Mutating a minibinder against a bacterial NERD domain-containing protein

The target is a bacterial NERD domain-containing protein: MNGAFDLEAFKRASLPRSYHAAQRELQTAHELERLSDGKKAYFELENMLGGTYHLTADEVFWQDGTLIIQEAKNSSRGKLPSLGDIQDGLFKLLLFANIDTLYLDDVAIPFRVQLKLTGNLDGQLTLPATQETRTQYVKHNQLSRGAQQMLDLLNLEAQENPRLEIVIHG

The starting minibinder has 74 residues: GKLSLEEHLEATRAFIAFLKEAAKNIKDKKKPPPTKKELKEALEELFGPDAGIDDSLLSDIKVMFEQFAKVLSN

Computed backbone of the complex, before any changes:
């Protein structure tokens, strides 16, 4: 299984934590439907020395039969999160996105990764998007030339990585 | 200085390539997985010595990689 992250092998290595992690993830997805809100999700990991580590995403949820692993970054005063926050989110999500296959209960499941960027904005932009759509969003929100250049780079990354989606909104 | 978004993306891709090569070496050459020190050194080479790499991030990456490498061993 070259290049694959096997979630169930991961869980089995952390018995009984592996069993609890599987139940929490399934329960979290089911609870999200029942509660109509997102919750932070995590996987409990046991390293080879017997310690426990948490690998977290800001939110993990099901969308149209695909597991979405989300990192959310916010700016309370600015229009967009800081470059550092965007870079940190991208680093983690790109690591996840390069796992060839994600397994749940020994079944390969489809997954995508999502960077959610929020700030003082009007409307939503989902990348990848056309240049026209991006230009209209930049103009509408009076984003700087630097922010436009950043959105263009993020758009290229989302185009080149079919697992990656970037959602920007107010 | 601080990396541009493009430079950071390039460094991220190079680090992922490093991890994939390390996983292949475990499978094909029976080598041990990278230590946290080796992961830190690789990250500093790619992102610069002031990349702000802390022990929590290194531990998360190492655990993720060890699960990945364990699957390849079976």
């Amino acid at each position: 299984m070259n290049g694959a992250f096997d979630l169930e092998a991961f869980k089995r290595a952390s018995l009984p934590r592996s069993y609890h992690a599987a139940q929490r993830e399934l329960q979290t997805a089911h609870e999200l439907e029942r509660l109509s809100d997102g919750k932070k999700a995590y996987f409990e990991l046991e390293n080879m020395l017997g310690g426990t580590y948490h690998l977290t995403a800001d939110e993990v949820f099901w969308q149209d039969g695909t597991l979405i692993i989300q990192e959310a970054k916010n700016s309370s005063r600015g229009k967009l999160p800081s470059l550092g926050d965007i870079q940190d989110g991208l680093f983690k999500l790109l690591l996840f996105a390069n796992i060839d296959t994600l397994y749940l209960d020994d079944v390969a499941i489809p997954f995508r990764v999502q960077l959610k960027l929020t700030g003082n904005l009007d409307g939503q932009l989902t990348l990848p998007a056309t240049q026209e759509t991006r230009t209209q969003y930049v103009k509408h929100n009076q984003l700087s030339r630097g922010a436009q250049q950043m959105l263009d780079l993020l758009n290229l990354e989302a185009q080149e990585n079919p697992r990656l989606e970037i959602v920007i909104h107010g | 200085g601080k990396l541009s978004l493009e430079e950071h993306l390039e460094a991220t891709r190079a680090f992922i390539a490093f991890l994939k090569e390390a996983a292949k070496n475990i499978k094909d050459k029976k080598k041990p997985p990278p230590t946290k020190k080796e992961l830190k050194e690789a990250l500093e080479e790619l992102f610069g010595p002031d990349a702000g790499i802390d022990d929590s991030l290194l531990s998360d990456i190492k655990v993720m990689f060890e699960q990945f490498a364990k699957v390849l061993s079976n």

All structures and binding changes described here are computational predictions, and none has been confirmed by measurement.

Round 1 makes F47N+Q67S, in the binder's helices 2 and 3, and gives a predicted loss. Binder F47 rests against target F91, and Q67 grazes target E46; neither replacement holds a steady contact, and the binder shifts. Trading an aromatic ring for a small polar group beside F91 is the likelier cause, though the mutations are not tested separately. The starting design remains the parent sequence.

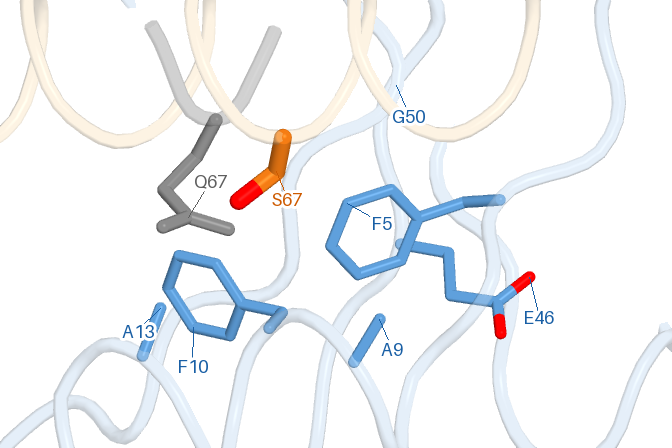
Binder Q67S, with the old side chain gray, the new one orange, and target residues, including F10, E46 and G50, blue. Here and below, any dashes link polar atoms that lie close in one sampled model; the text follows the consensus of the predictions, so the two can differ.

Round 2 tries F68N in helix 3, with no clear change in predicted binding. Neither side chain steadily touches the target, which may explain why so different a residue is tolerated. The pose moves, bringing binder F65 against target L49 while other contacts lapse. The mutation is not kept.

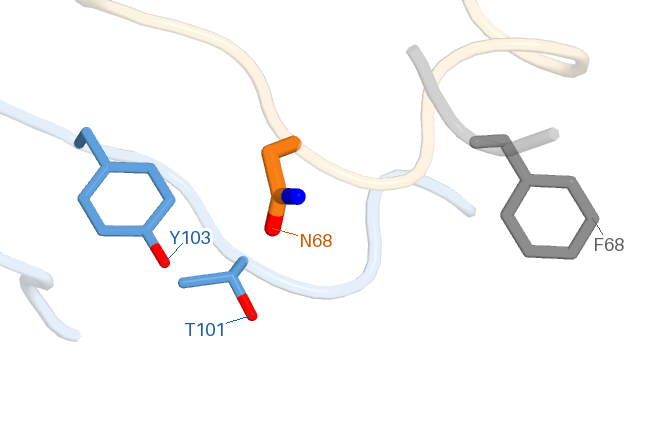
F68N near target T101 and Y103, with the old binder overlaid on the new pose.

In round 3, F47D+L72V is predicted to weaken binding and is discarded. Position 72, in helix 3, has no steady contact either way, while aspartate at 47 gives up the packing against target F91. Both polar replacements of F47 accompany losses, suggesting that F91 needs a large, mostly nonpolar neighbor.

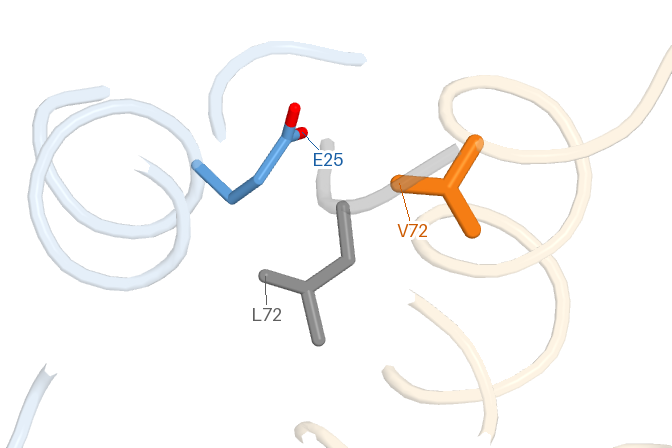
L72V and target E25, with the old binder overlaid on the new pose.

Round 4, I61L in helix 3, is predicted to bind about as well as the parent sequence, which stays in place. Isoleucine touches target F91 and L95, whereas leucine, in a shifted pose, meets target Y53. Hydrophobic packing seems to be relocated with little net effect.

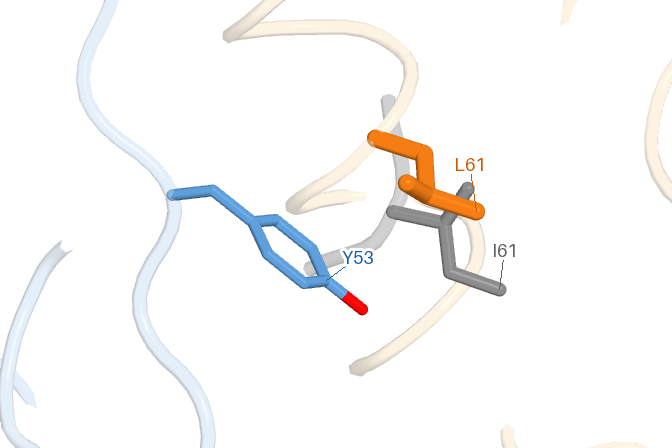
I61L beside target Y53, with the old binder overlaid on the new pose.

Round 5 combines I16T+M64N and yields a poorer predicted binder. In helix 1, I16 lies against target L94, L95 and N98, but threonine reaches only N98. In helix 3, M64 contacts target L55 and L95, while asparagine sits against L95 and F96 as the pose changes. Both mutations bring polar groups to a greasy surface, a plausible cost, and both are dropped.

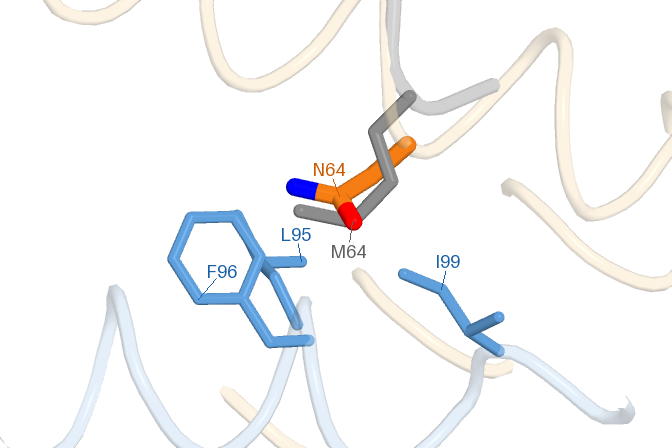
M64N with target L95, F96 and I99, the old binder overlaid on the new pose.

Round 6 introduces M64I+V71S in helix 3, for a predicted gain. The binder repositions, and residue 64 leaves target L55 to nestle against L95, F96 and I99, a patch suited to a branched hydrocarbon. Where V71 had no steady contact, the serine hydroxyl forms a hydrogen bond to the backbone of target T101. Binder E6, Q67 and F68 also pick up target L153, I99 and N98, respectively. Either mutation could be responsible, and both enter the parent sequence.

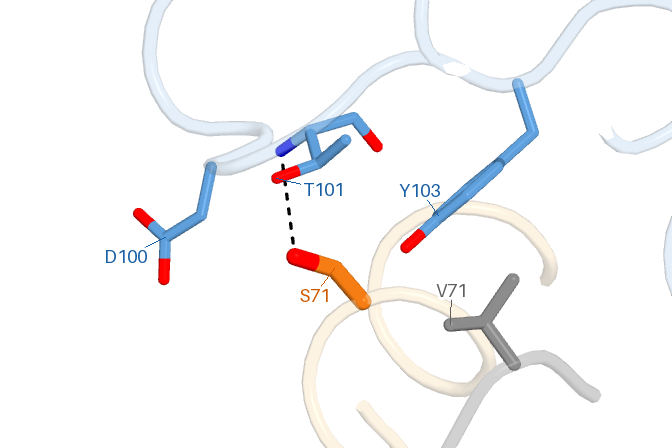
V71S with target D100, T101 and Y103, the old binder overlaid on the new pose.

Round 7, T12W+L43V, produces a large predicted loss. In helix 1, tryptophan touches target F91 and L94 just as threonine did; in helix 2, the shorter valine no longer reaches F91. The pose shifts, breaking the hydrogen bond from binder K20 to target N98 and the polar links from binder D60 to target T56 and K92. The bulky indole may be levering the binder out of position, although L43V could share the blame. Neither is retained.

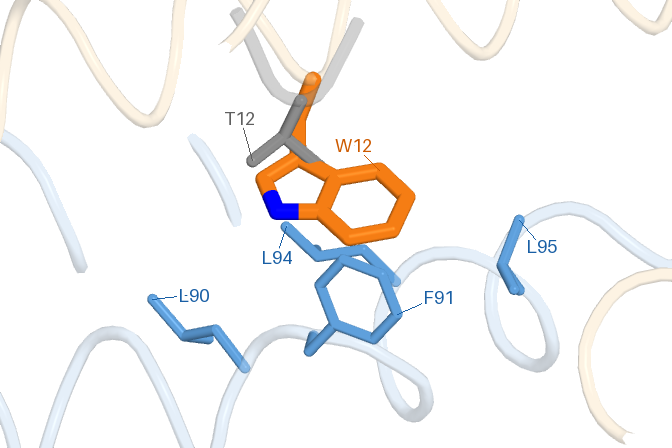
T12W among target L90, F91, L94 and L95.

In round 8, A69V in helix 3 is predicted to strengthen binding. Alanine makes no lasting contact, but valine reaches target M48. Because this mutation comes alone, it earns the credit, probably by covering part of the methionine's nonpolar side chain. It joins the parent sequence.

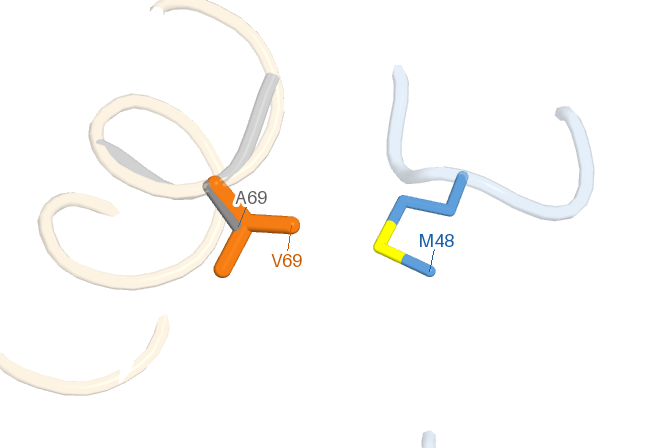
A69V beside target M48, with the old binder overlaid on the new pose.

Round 9 tests K62F+K70R in helix 3 and leaves predicted binding about level. F62 only brushes target Y53, where lysine had no steady contact. R70 preserves the packing with target Y103 and the salt bridge to D106, and adds M48, while binder N74 slips off Y103. Either positive side chain appears adequate at 70, and the parent sequence stands.

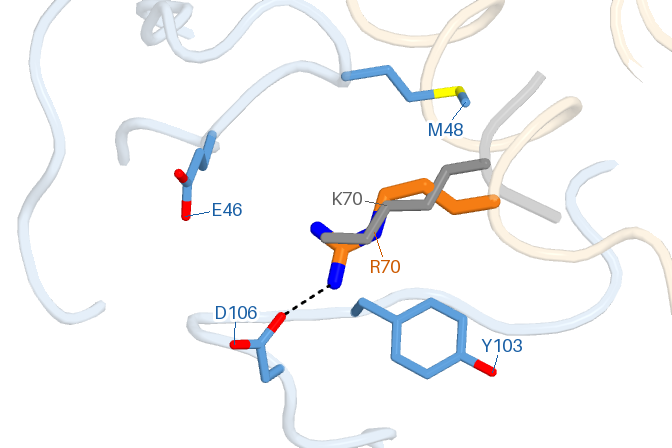
K70R with target E46, M48, Y103 and D106.

Round 10, F15L+E41I, gives a poorer predicted binder and is set aside. F15 in helix 1 spans target F91 and L95, but leucine holds only F91, and binder L43 also loses F91. Position 41 in helix 2 stays out of steady contact, so removal of the broad ring at 15 is the more likely explanation.

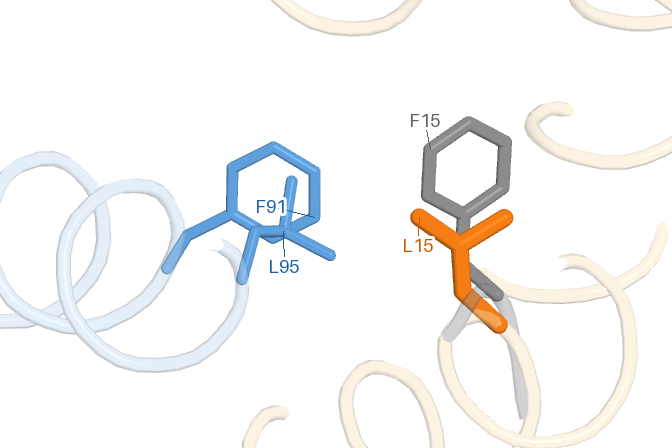
F15L next to target F91 and L95.

Round 11 pairs K27V+F68M, and the result is a predicted gain. Position 27 in helix 1 engages the target in neither form, and M68 lies against target N98 and I99 as F68 did. Elsewhere, binder L19 now meets target L95. Flexible methionine might let the helices settle better, but the contacts do not establish the cause. Both mutations are carried forward.

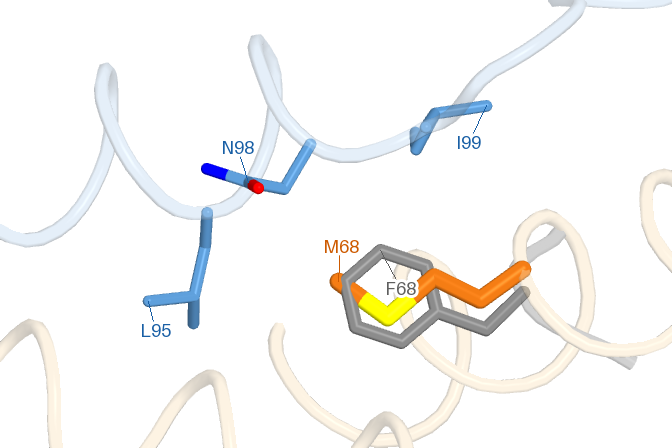
F68M with target L95, N98 and I99.

Round 12, E6I+E66D, brings neither a predicted gain nor a loss. Position 6 in helix 1 touches target L153 as either glutamate or isoleucine. In helix 3, the shorter aspartate lets go of target M48, while binder S71 gains packing with target T101. These changes may be minor or may cancel; they are not adopted.

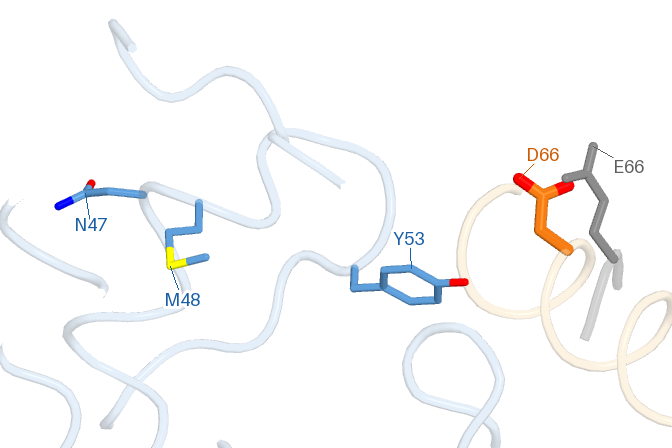
E66D near target N47, M48 and Y53.

In round 13, F47Y leaves predicted binding essentially unchanged. Tyrosine maintains the contact with target F91 that asparagine and aspartate lost, supporting the idea that the ring is what matters here. Its hydroxyl offers no evident benefit, and the parent sequence keeps F47.

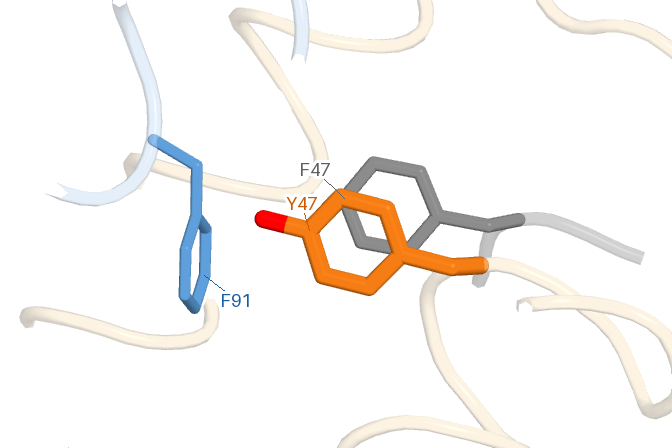
F47Y beside target F91.

Round 14 makes D60E+Q67E in helix 3, with little predicted effect. E60 retains the salt bridge to target K92 but no longer packs against it. Residue 67 stays against target I99 and L102, and its hydrogen bond moves from the backbone of target E46 to that of Y103. These similar side chains seem to do equivalent work, and the pair is not kept.

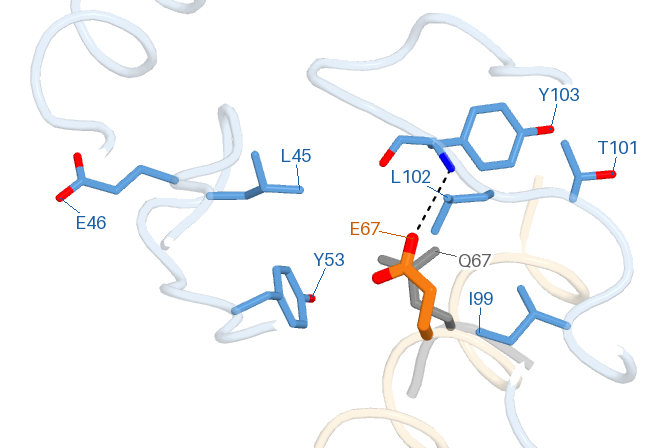
Q67E with nearby target residues, including E46, I99, L102 and Y103.

Round 15, L3W+L5V, is predicted to weaken binding. Loop residue 3 bonds to target Q87 through its backbone, an interaction that survives the new side chain. L5 in helix 1, however, fills a cluster of target L83, M150, L153 and L154, and valine loses L83 and L154. Underfilling that cluster is the probable cost, and the parent sequence is unchanged.

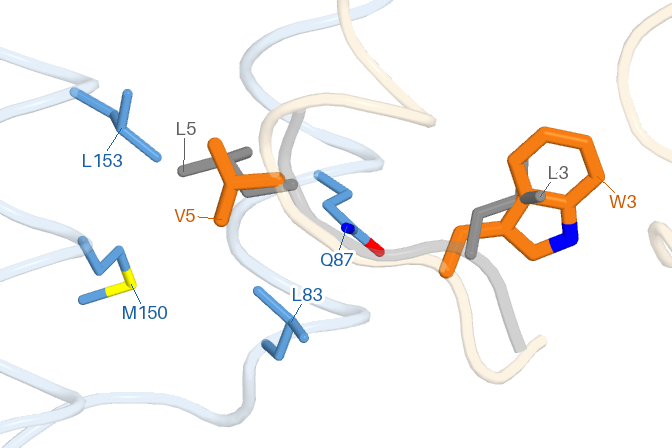
L3W+L5V with target L83, Q87, M150 and L153, the old binder overlaid on the new pose.

Round 16 tries R13Y+I16V in helix 1, and predicted binding stays about the same. Tyrosine replaces the salt bridge to target E157 with hydrogen bonds to E157 and N161, and leans on L94 and E157. Valine keeps target N98 but loses L94 and L95. A benefit at 13 may offset a cost at 16, or both may be neutral. Neither is carried forward.

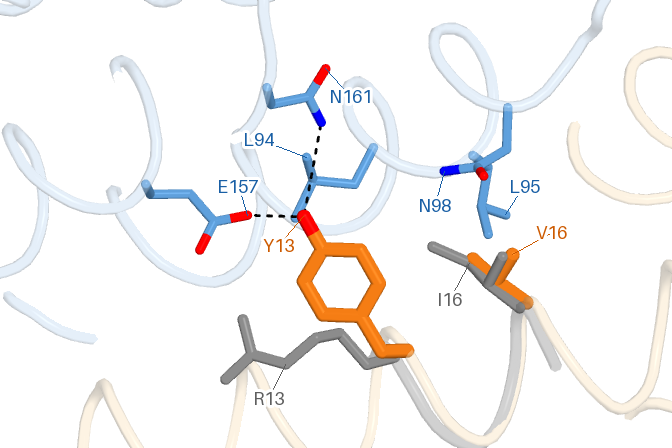
R13Y+I16V with target L94, L95, N98, E157 and N161.

The best design is the parent sequence from round 11, carrying K27V+M64I+F68M+A69V+V71S. It is a far better predicted binder than the start, with a confidently modelled interface.

Its sequence is: GKLSLEEHLEATRAFIAFLKEAAKNIVDKKKPPPTKKELKEALEELFGPDAGIDDSLLSDIKVIFEQMVKSLSN

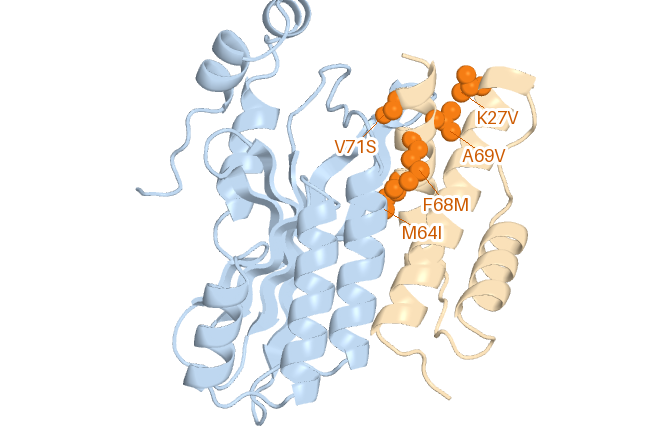
The final complex, with the target pale blue, the binder pale orange, and side chains that differ from the start as orange spheres.

Against this target, the predictions favor hydrophobic cover over the helix bearing F91, L94, L95 and F96. Binder F15, I16, L43, I61, an aromatic ring at 47 and isoleucine at 64 supply much of it, while leucine at 5 fills the separate cluster around target M150. Along binder helix 3, they favor valine at 69 against target M48, the only gain isolated to one mutation. Serine at 71, bonding to the target T101 backbone, and methionine at 68, beside target N98 and I99, each belong to a favorable pair.

Around this core, the best model pairs an acid at binder 60 with target K92, a base at 70 with target D106, and hydrogen-bond donors at 13 and 20 with target E157 and N98. Judging from paired mutations, the predictions disfavor small polar residues at binder 47 and 64, smaller side chains at 5 and 15, and, most strongly, added bulk at 12 combined with a shorter residue at 43.